Notebook: an antibody Fv against a cell wall hydrolase from Nitrospirales

The target is a cell wall hydrolase from a Nitrospirales bacterium; the chain shown may be only one domain of it. Enzymes of this class cut the peptidoglycan of bacterial cell walls. The binder is an antibody Fv, a heavy-chain and a light-chain variable domain. Everything below is computed: none of these proteins has been made or assayed, and both the structures and the effects on binding are predictions. Residues are numbered sequentially along each chain as shown, not by an antibody numbering scheme.

Target sequence: MPLQMIHPKDSTHSDDTLAALTIYLEARGESFAGKLAVAAVIRNRMTHKYHSDGTVKGTVLRAKQFEPWMGRNPEEVKFDQTNRIMQESLLAWRLVQDGRKVVDGAVLFYNPQLVKTPRWAQVNRKVAKIGGHEFFNKHTI

Starting design: VH: EVQLVESGGGLVQPGGSLRLSCAASEFDISKYQMSWVRQAPGKGLEWVSVIHFFGYINYADSVKGRFTISRDNSKNTLYLQMNSLRAEDTGVYYCARSRYLAFDYWGQGTLVTVSS VL: DIQMTQSPSSLSASVGDRVTITCQASQDIVKFLNWYQQKPGKAPKLLIFDADKLHTGVPSRFSASGSGTDFTFTISSLQPEDIATYYCHQFATLLWTFGQGTRLEIK

The two are predicted to dock like this:
């Protein structure tokens, strides 16, 4: 059954909230460094238009790209903005928007302890491992 | 030139209260993480509290529940309300700015002495 | 909390010497570490950010390296004005901690 995705215009979350929620759900168990790295992937995808139209919504809500939104409506996610992990996720996003760099130009990541190695991880350059996540660039020579 | 000027330090008895101020010039504090960092006499630096540019606040465990960080963006001023003061709170209190989580500007510090 | 341990706690060296200070984190902090200099009676000053990057205006005799749990700060040729206490600072979590400091004196 194909996942039902919210069309980007249907989300009422601000771009910052949506990005922070994505980081929160992808990296809630990671250190701040790990959250910053996930934030950087989102920003890098926007910059390079990699599975992205250049917008936050068109990046994180894009079909089959970010697991938290596969079969889940962002409007149904309840969160406490005062929660420390949510605060860390928002800070990570804002630092990346302000030019903070980490993981080079990575546009892909996965946790090898939780999932079988994807095909793209076998053919693309790994640029970092931070916490449980491995980060990959689209390889160019 | 970026400046941070602390004030409000002094001598206080244990259990007392003080309010520190840090007046900032040449930058907008609402765009930065603003922190208090203290240093007991002859000792090292200890981070106390931060207010992030988006308004969320963190405290060191040693001061949580007793100290309150705040800011008034219209006055470009950071505050630290210190209640239930203890002898171990004695030290120089610095105001510090960060952008990429490095303290790139520091004030001169204000001395707080908690003594019977 | 992440504990930061500096070595040595103090040292004396001669002008022109190469000085090395280390900082060890109780857990992996990647490169999320800064170095500060505090001269006697003065506020701290940022020297190095992100483990190995020189802050603007800092002389090139200062350098640093490291990743993970072990970090090194180096002064390639000690100058009289380098008398200070040096601190490392981790920001891999948002409960920030400093090393205990290394006091550097001229022989």
């Amino acid at each position: 059954m194909p996942l039902q995705m919210i069309h980007p215009k249907d989300s009422t979350h601000s771009d910052d909230t949506l990005a922070a929620l994505t980081i929160y759900l992808e990296a809630r168990g990671e250190s701040f460094a790990g959250k910053l790295a996930v934030a950087a992937v989102i920003r890098n995808r926007m910059t390079h238009k990699y599975h992205s139209d250049g917008t936050v919504k068109g990046t994180v809500l894009r079909a089959k790209q970010f697991e938290p939104w596969m079969g889940r409506n962002p409007e149904e996610v309840k969160f406490d903005q005062t929660n420390r992990i949510m605060q860390e996720s928002l800070l990570a996003w804002r630092l990346v928007q302000d030019g903070r760099k980490v993981v080079d130009g990575a546009v892909l990541f996965y946790n090898p302890q939780l999932v079988k190695t994807p095909r793209w991880a076998q053919v693309n350059r790994k640029v970092a491992k931070i916490g449980g996540h491995e980060f990959f660039n689209k390889h160019t020579i | 030139e970026v400046q941070l000027v602390e004030s409000g330090g002094g001598l206080v008895q244990p259990g007392g209260s003080l309010r520190l101020s840090c007046a900032a010039s040449e930058f907008d504090i609402s765009k930065y993480q603003m922190s208090w960092v203290r240093q007991a006499p002859g000792k090292g630096l200890e981070w106390v509290s931060v207010i992030h540019f988006f308004g969320y606040i963190n405290y060191a465990d040693s001061v949580k529940g007793r100290f309150t960080i705040s800011r008034d963006n219209s006055k470009n001023t950071l505050y630290l309300q210190m209640n239930s003061l203890r002898a171990e709170d004695t030290g120089v209190y610095y105001c510090a700015r960060s952008r990429y989580l490095a303290f790139d500007y520091w004030g001169q510090g204000t001395l707080v002495t908690v003594s019977s | 909390d992440i504990q930061m341990t500096q070595s040595p706690s103090s040292l004396s060296a001669s002008v022109g010497d190469r000085v090395t200070i280390t900082c060890q984190a109780s857990q992996d902090i990647v490169k999320f570490l800064n170095w500060y200099q505090q001269k006697p009676g003065k506020a701290p000053k940022l020297l190095i950010f992100d483990a190995d990057k020189l802050h603007t205006g800092v002389p090139s005799r200062f350098s640093a390296s490291g990743s993970g749990t072990d970090f090194t700060f180096t002064i390639s040729s000690l100058q009289p004005e380098d008398i200070a206490t040096y601190y490392c600072h981790q920001f891999a979590t948002l409960l920030w901690t400093f090393g205990q400091g290394t006091r550097l004196e001229i022989k």

In the starting model the antibody sits on a mostly helical face of the target. The middle of that face is greasy, with Leu90, Leu91 and Leu95, and Phe32, Ala33 and Leu36 alongside. Its rim is polar and charged: Arg84, Gln87, Glu88, Arg94, Asp98 and Arg100. The second heavy-chain loop lies over the helix, with His52 and Phe54 on the leucines, Phe53 against Arg94 and Tyr56 against Gln87. In the third heavy-chain loop, Arg99 forms a salt bridge with target Asp98, Tyr100 hydrogen-bonds to the backbone of Asp98, and Leu101 rests on target Phe32 and Leu95. From the light chain, Phe32 covers target Ala33 and Leu36, Asp50 pairs with target Arg100, Ala92 shares a backbone hydrogen bond with target Phe32, and Leu94 fills a spot between target Phe32, Glu88 and Leu91. This design is the first parent.

1. The first variant carries two heavy-chain changes in the second loop, F53G and Y56L. In the parent, Phe53 lies against target Arg94 and Tyr56 against target Gln87. In silico, F53G with Y56L should lower affinity for the target, and by a wide margin. The parent stays. The model finds no placement it can trust for either new residue, so there are no new contacts to read. Two aromatic rings vanish at once, which probably matters, but the pair cannot say which loss costs more.

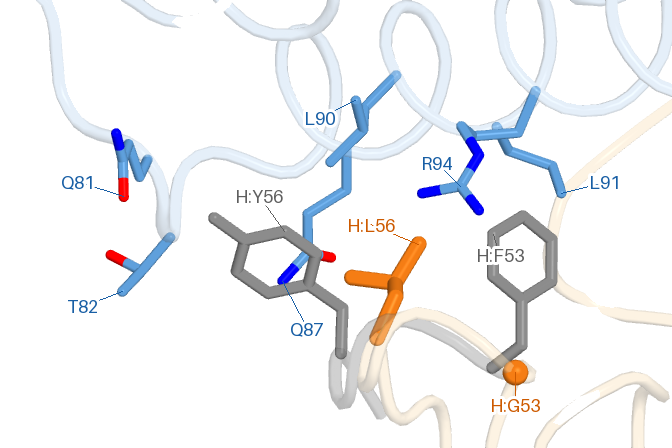
Close-up of heavy-chain F53G and Y56L, old side chains gray, new ones orange and target residues blue, including Gln87, Leu91 and Arg94. The close-ups each come from a single predicted structure, whose polar contacts are dashed; the text follows the consensus of the predictions, so the two can differ.

2. Here the heavy-chain change is Y56V alone. Tyr56 sits at the edge of the helix, its ring against target Gln87. It is Y56V whose consequences for binding are reported here: predicted binding worsens greatly, and the parent is retained. Val56 has no dependable position in the model. Valine is much smaller than tyrosine and has no ring, so it likely cannot cover the same surface.

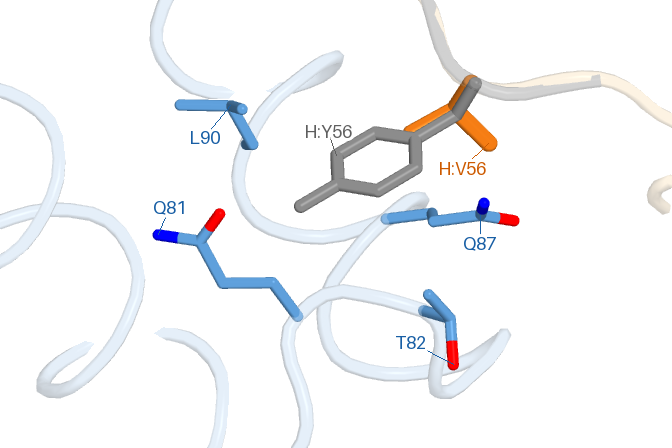
Close-up of heavy-chain Y56V, laid onto the earlier design's pose, near target Gln87 and Leu90.

3. This variant joins two heavy-chain changes, F54M and R99L. Phe54 covers target Leu90 and Leu91, while Arg99 makes the salt bridge with target Asp98. Once the F54M and R99L variant is adopted, the binder is expected to hold the target far more loosely, so the parent is not replaced. Neither Met54 nor Leu99 is placed reliably. Leucine carries no charge to answer Asp98, a plausible part of the loss, though the share owed to F54M stays unknown.

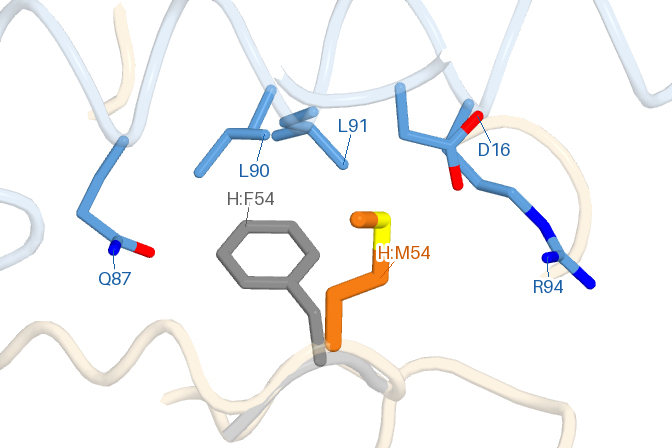
Close-up of heavy-chain F54M near target Leu90, Leu91 and Arg94.

4. Heavy-chain position 56 changes again, now as Y56N, once more replacing the tyrosine that rests on target Gln87. With Y56N applied, binding to the target is presumably much reduced, and the parent stands. The model gives Asn56 no firm location. Asparagine is polar, like the glutamine it would face, but it is short and lacks a ring; that polarity does not appear to make up for the lost bulk.

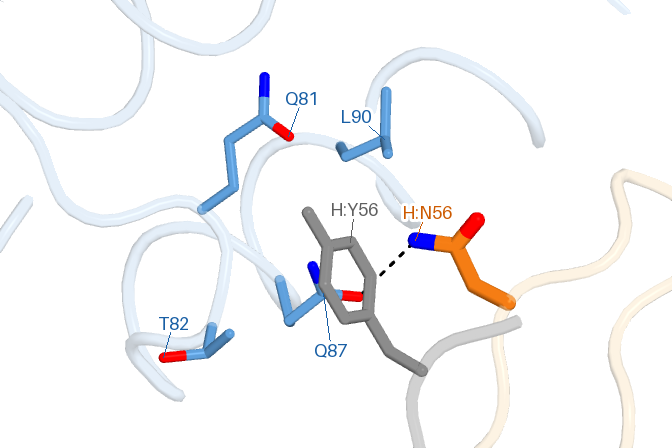
Close-up of heavy-chain Y56N near target Gln87 and Leu90.

5. One change falls on each chain: heavy-chain I57V and light-chain L94V. Ile57 has no steady contact with the target, whereas Leu94 reaches target Phe32, Glu88 and Leu91. The complex formed by the target and the binder bearing I57V and L94V is likely far looser than with the parent, which is kept. Neither valine is positioned with confidence. Light-chain Val94 is shorter than leucine and may underfill its spot, but the two changes are not separated here.

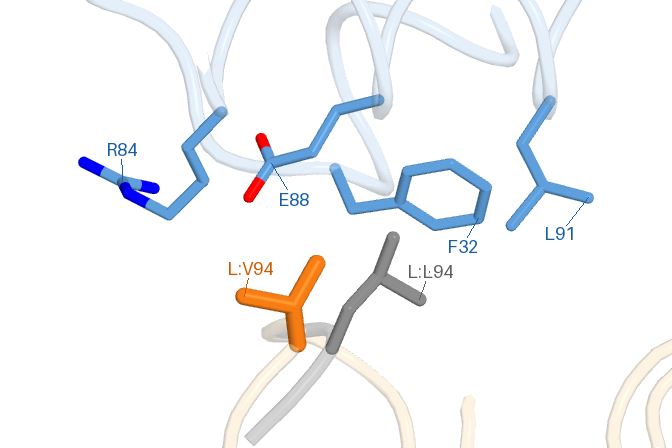
Close-up of light-chain L94V, laid onto the earlier design's pose, near target Phe32, Glu88 and Leu91.

6. Light-chain L94I now stands alone, again replacing the leucine among target Phe32, Glu88 and Leu91. In silico, L94I should lower affinity for the target by a large amount, and the parent remains. No reliable pose emerges for Ile94. Isoleucine is as greasy as leucine and equal in size, but it branches nearer the backbone, so the shape of the side chain, rather than its polarity, is the likely problem.

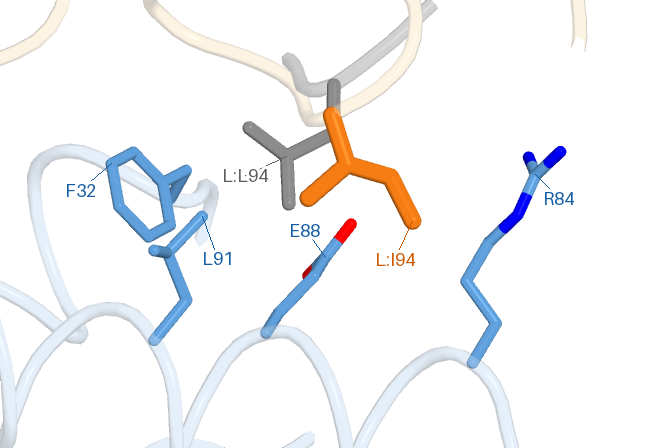
Close-up of light-chain L94I near target Phe32, Glu88 and Leu91.

7. The change is light-chain A92G, in the third loop. Ala92 meets the target through its backbone, in a hydrogen bond with the backbone of target Phe32. It is A92G whose consequences for binding are reported here: binding is predicted to worsen severely, and the parent holds its place. Gly92 is not placed confidently. Since glycine still has a backbone to offer, the contact alone does not explain the result; glycine's extra flexibility may unsettle the loop.

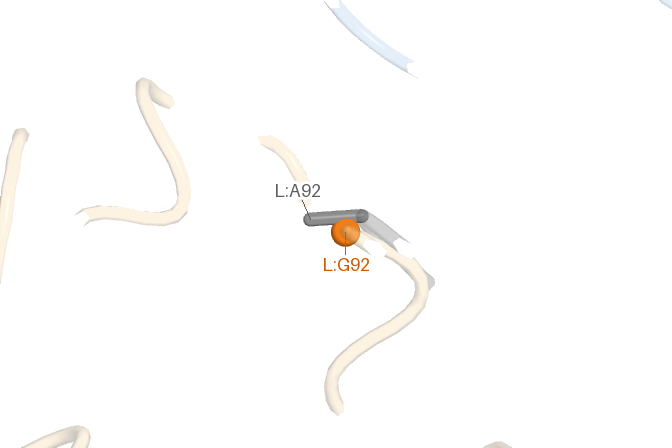
Close-up of light-chain A92G, laid onto the earlier design's pose, with no target residue close enough to be drawn.

8. Two heavy-chain changes arrive together, F53W and R99H. Phe53 lies against target Arg94, and Arg99 bridges to target Asp98. Once the F53W and R99H variant is adopted, the binder is modelled as gripping the target much more loosely; the parent carries on. Both new side chains lack a trustworthy position. Histidine is shorter than arginine and often uncharged, so it may be a poor partner for Asp98. Whether the larger tryptophan also hurts cannot be told from this pair.

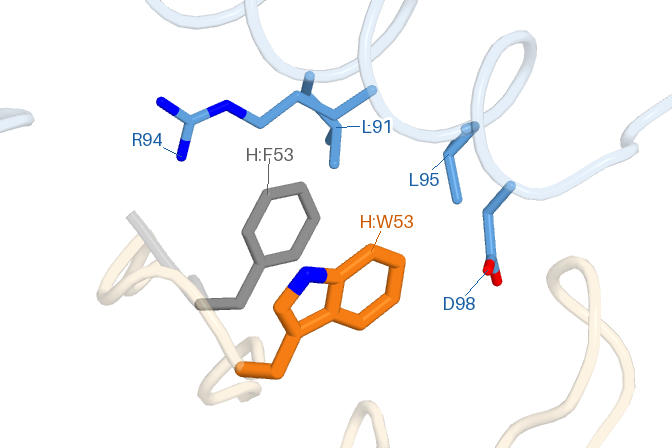
Close-up of heavy-chain F53W near target Leu91, Arg94, Leu95 and Asp98.

9. The light-chain change D50Q touches the second loop, where Asp50 forms a salt bridge with target Arg100. With D50Q applied, binding to the target is presumably reduced, and strongly. The parent is unchanged. Gln50 has no well-defined pose. Glutamine is polar but neutral, so it cannot restore the charge pairing with Arg100, which is the likely reason.

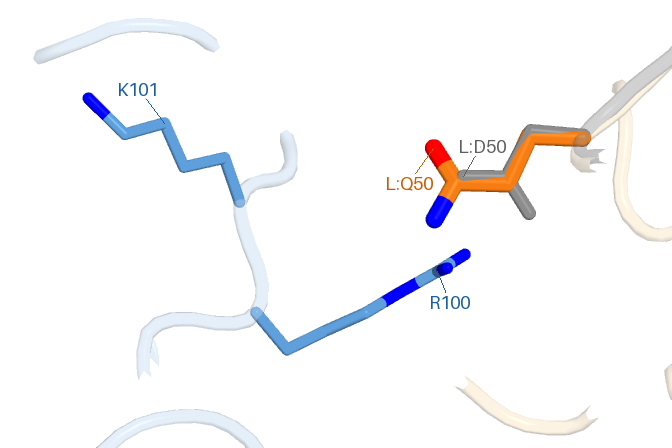
Close-up of light-chain D50Q, laid onto the earlier design's pose, near target Arg100 and Lys101.

10. Heavy-chain Y56Q puts a longer amide where Tyr56 rests on target Gln87. The complex formed by the target and the binder bearing Y56Q is likely much looser than with the parent, which stays in use. This time the contacts can be read: Gln56 still lies against target Gln87 and adds a hydrogen bond to it. One polar bond evidently does not offset the loss of the aromatic ring, an inference that also fits valine and asparagine at this position.

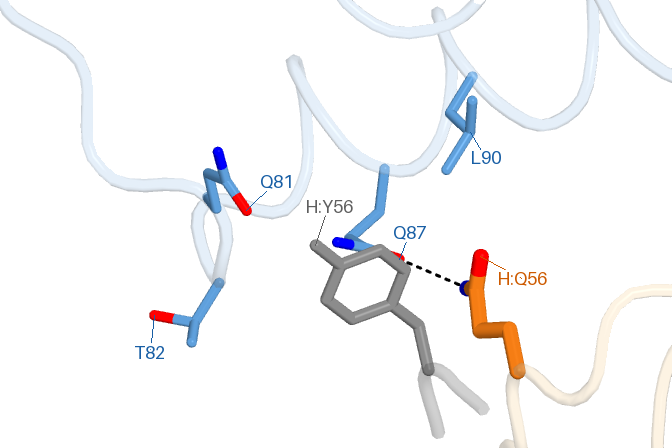
Close-up of heavy-chain Y56Q near target Gln87 and Leu90.

11. Heavy-chain G55N lies between Phe54 and Tyr56, at a residue with no steady contact of its own. In silico, G55N should raise affinity for the target, a plain gain, and this variant becomes the new parent. Asn55 itself still makes no steady contact. Its neighbors do more: Phe53 now reaches target Leu95, Phe54 reaches Gln87 and Tyr56 reaches Glu88, while the backbone bond from light-chain Ala92 to target Phe32 drops out. Asparagine is less flexible than glycine, so it may steady the loop that presents these rings.

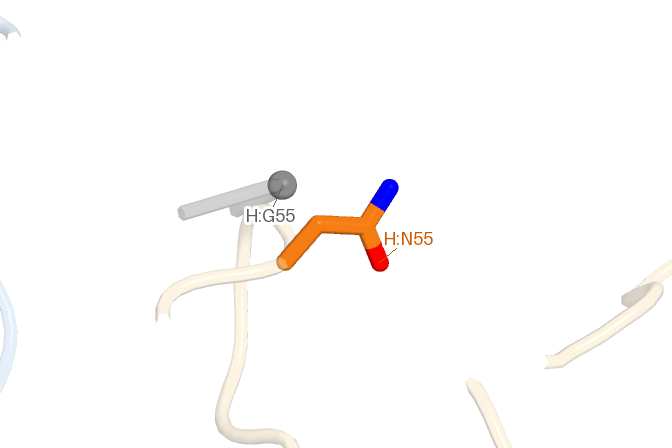
Close-up of heavy-chain G55N, with no target residue close enough to be drawn.

12. On top of G55N come two heavy-chain changes, Y56F and A102Y. In this parent Tyr56 touches target Gln87 and Glu88, and Ala102, in the third loop, has no steady contact. It is Y56F with A102Y whose consequences for binding are reported here: binding is predicted to improve plainly, and both are carried forward. Phe56 keeps Gln87 and Glu88 and adds target Leu91. Tyr102 makes no steady contact, yet nearby the model shows Arg99 in a salt bridge with target Asp98 and a backbone hydrogen bond from Tyr100 to target Arg100. Phenylalanine keeps the ring and sheds a polar group, which suits a leucine, but the credit cannot be divided between the two.

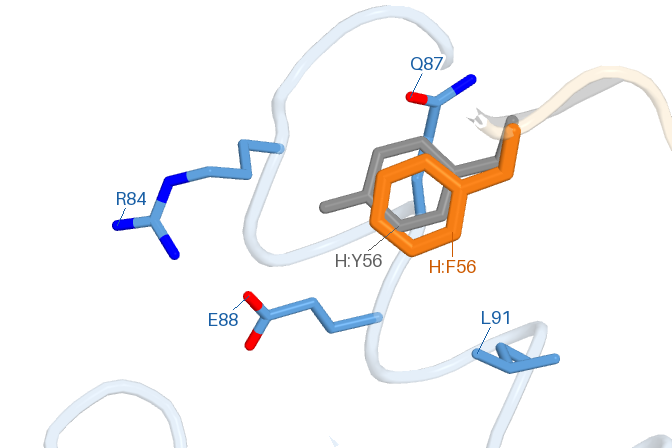
Close-up of heavy-chain Y56F near target Arg84, Gln87, Glu88 and Leu91.

13. The heavy-chain changes are F53K and R99I. In the current parent Phe53 covers target Leu91 and Leu95, and Arg99 bridges to target Asp98. Once the F53K and R99I variant is adopted, the binder is predicted to bind the target more loosely, and the parent is kept. Lys53 takes over a salt bridge with Asp98, while Ile99 finds no steady contact. The charge pairing is thus moved rather than lost, and the likely price is the greasy cover over the two leucines.

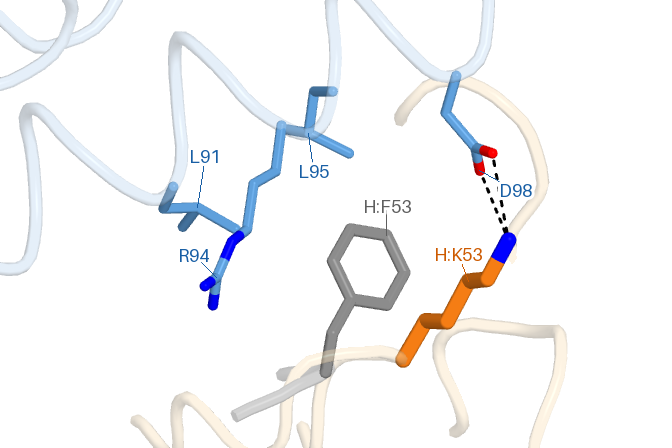
Close-up of heavy-chain F53K near target Leu91, Arg94, Leu95 and Asp98.

14. Heavy-chain I57T alters the residue after Phe56, one without a steady target contact. With I57T applied, binding to the target is presumably maintained, with no clear difference either way, and the parent goes on as it was. Thr57 gains a hydrogen bond from its backbone to target Arg84. That extra bond does not register in the prediction, and the contacts do not show why.

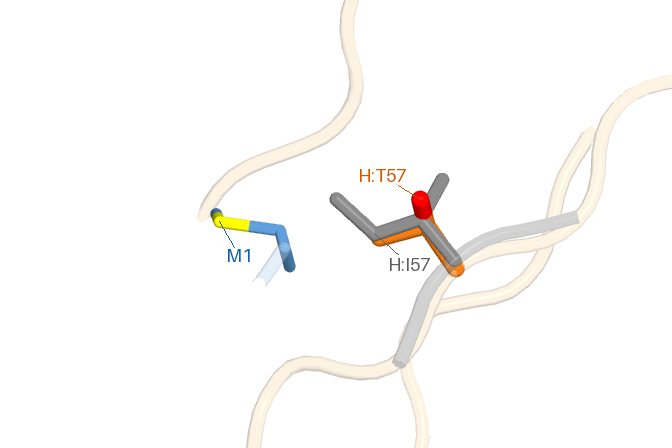
Close-up of heavy-chain I57T near target Met1.

15. Light-chain L94F replaces the leucine that touches target Phe32, Glu88 and Leu91. The complex formed by the target and the binder bearing L94F is likely looser than with the parent, which is retained. Phe94 touches the same three residues, so the list of contacts does not explain the loss. The ring is bulkier than leucine and may fit the space less well.

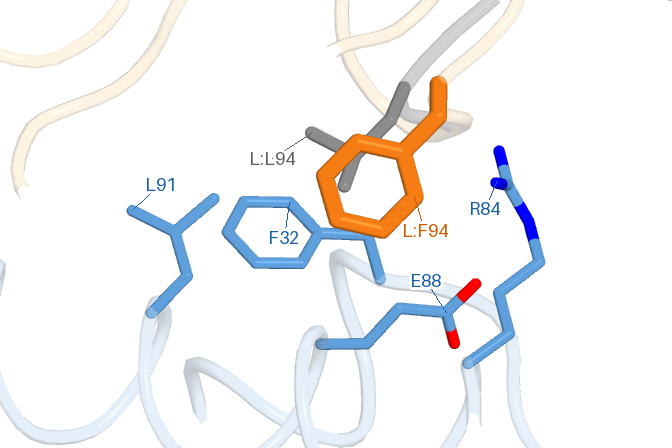
Close-up of light-chain L94F near target Phe32, Arg84, Glu88 and Leu91.

16. Two neighboring heavy-chain changes come together, F54A and F56R. Phe54 covers target Leu90 and Leu91; Phe56 covers Gln87, Glu88 and Leu91. In silico, F54A with F56R should lower affinity for the target, and the parent remains in place. Ala54 has no steady contact, and Arg56 keeps only Gln87. Much greasy surface is given up, and Arg56 shows no salt bridge with Glu88 in return. The two effects are not separated.

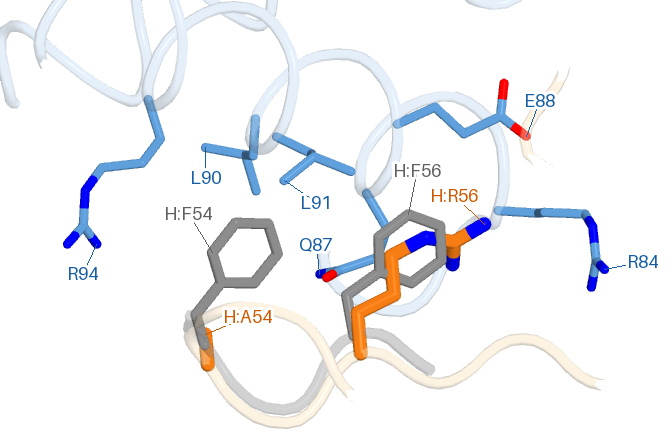
Close-up of heavy-chain F54A and F56R near target Gln87, Glu88, Leu90 and Leu91.

17. Light-chain A92F returns to the third loop, where Ala92 in this parent shares a backbone hydrogen bond with target Ala33. It is A92F whose consequences for binding are reported here: binding is predicted to improve plainly, and the change is adopted. Phe92 keeps the backbone bond and lays its side chain on target Ser31, Ala33 and Ile130. Light-chain Phe32 also comes to touch Ile130. A large greasy ring likely covers nonpolar surface that alanine is too small to reach.

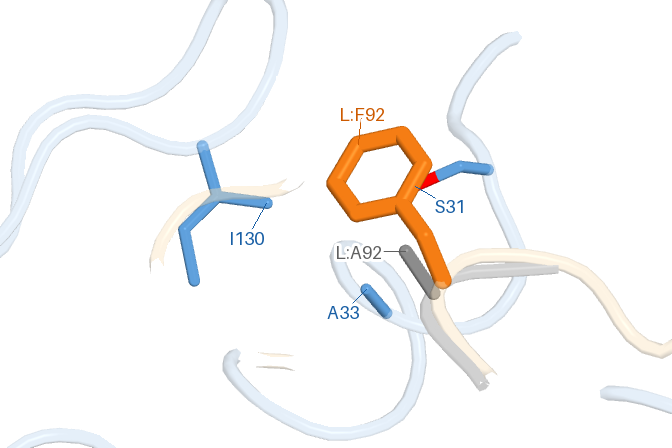
Close-up of light-chain A92F near target Ser31, Ala33 and Ile130.

The best design overall is this last variant, which carries heavy-chain G55N, Y56F and A102Y and light-chain A92F. It is predicted to bind far better than the starting design, and its modelled interface is confident.

Final design: VH: EVQLVESGGGLVQPGGSLRLSCAASEFDISKYQMSWVRQAPGKGLEWVSVIHFFNFINYADSVKGRFTISRDNSKNTLYLQMNSLRAEDTGVYYCARSRYLYFDYWGQGTLVTVSS VL: DIQMTQSPSSLSASVGDRVTITCQASQDIVKFLNWYQQKPGKAPKLLIFDADKLHTGVPSRFSASGSGTDFTFTISSLQPEDIATYYCHQFFTLLWTFGQGTRLEIK

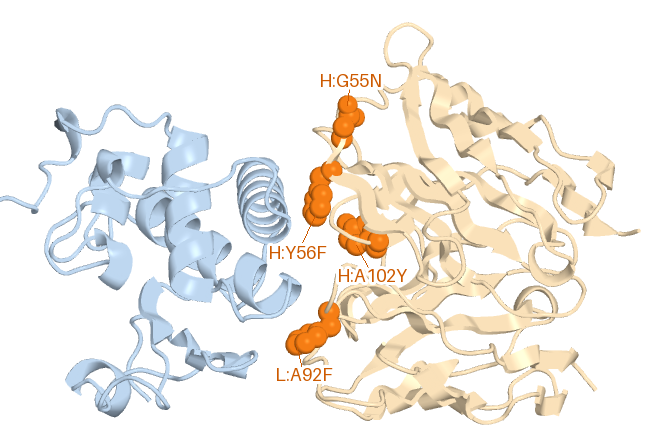
The whole final complex, target in pale blue and binder in pale orange, with the side chains that differ from the start as orange spheres.

What this target wants, as far as the predictions go, is a greasy, ring-rich surface over its leucine helix, with a few well-placed polar contacts at the rim. Heavy-chain position 56 favors an aromatic residue: leucine, valine, asparagine, glutamine and arginine all accompany losses, although leucine and arginine were tried only alongside other changes. Phenylalanine at 53 and 54 looks worth keeping over Leu90, Leu91 and Leu95, though every replacement there came with a second change. Position 55 favors asparagine over glycine, even without a contact of its own.

In the light chain, position 94 favors leucine specifically; valine, isoleucine and phenylalanine all fare worse, valine only in a pair. Position 92 favors a large aromatic that reaches Ile130, and glycine is best avoided. Asp50 should keep its negative charge opposite target Arg100. Heavy-chain Tyr100 and Leu101 hold their contacts from the first model to the last, but neither was varied.

Heavy-chain Arg99 is less certain. Every variant that replaces it is predicted to be worse, always with a partner change, yet its salt bridge with Asp98 is not among the contacts of the final model. Keeping it is the cautious choice. Above all, the predictions warn against trading a well-seated ring for a single polar bond or a relocated charge.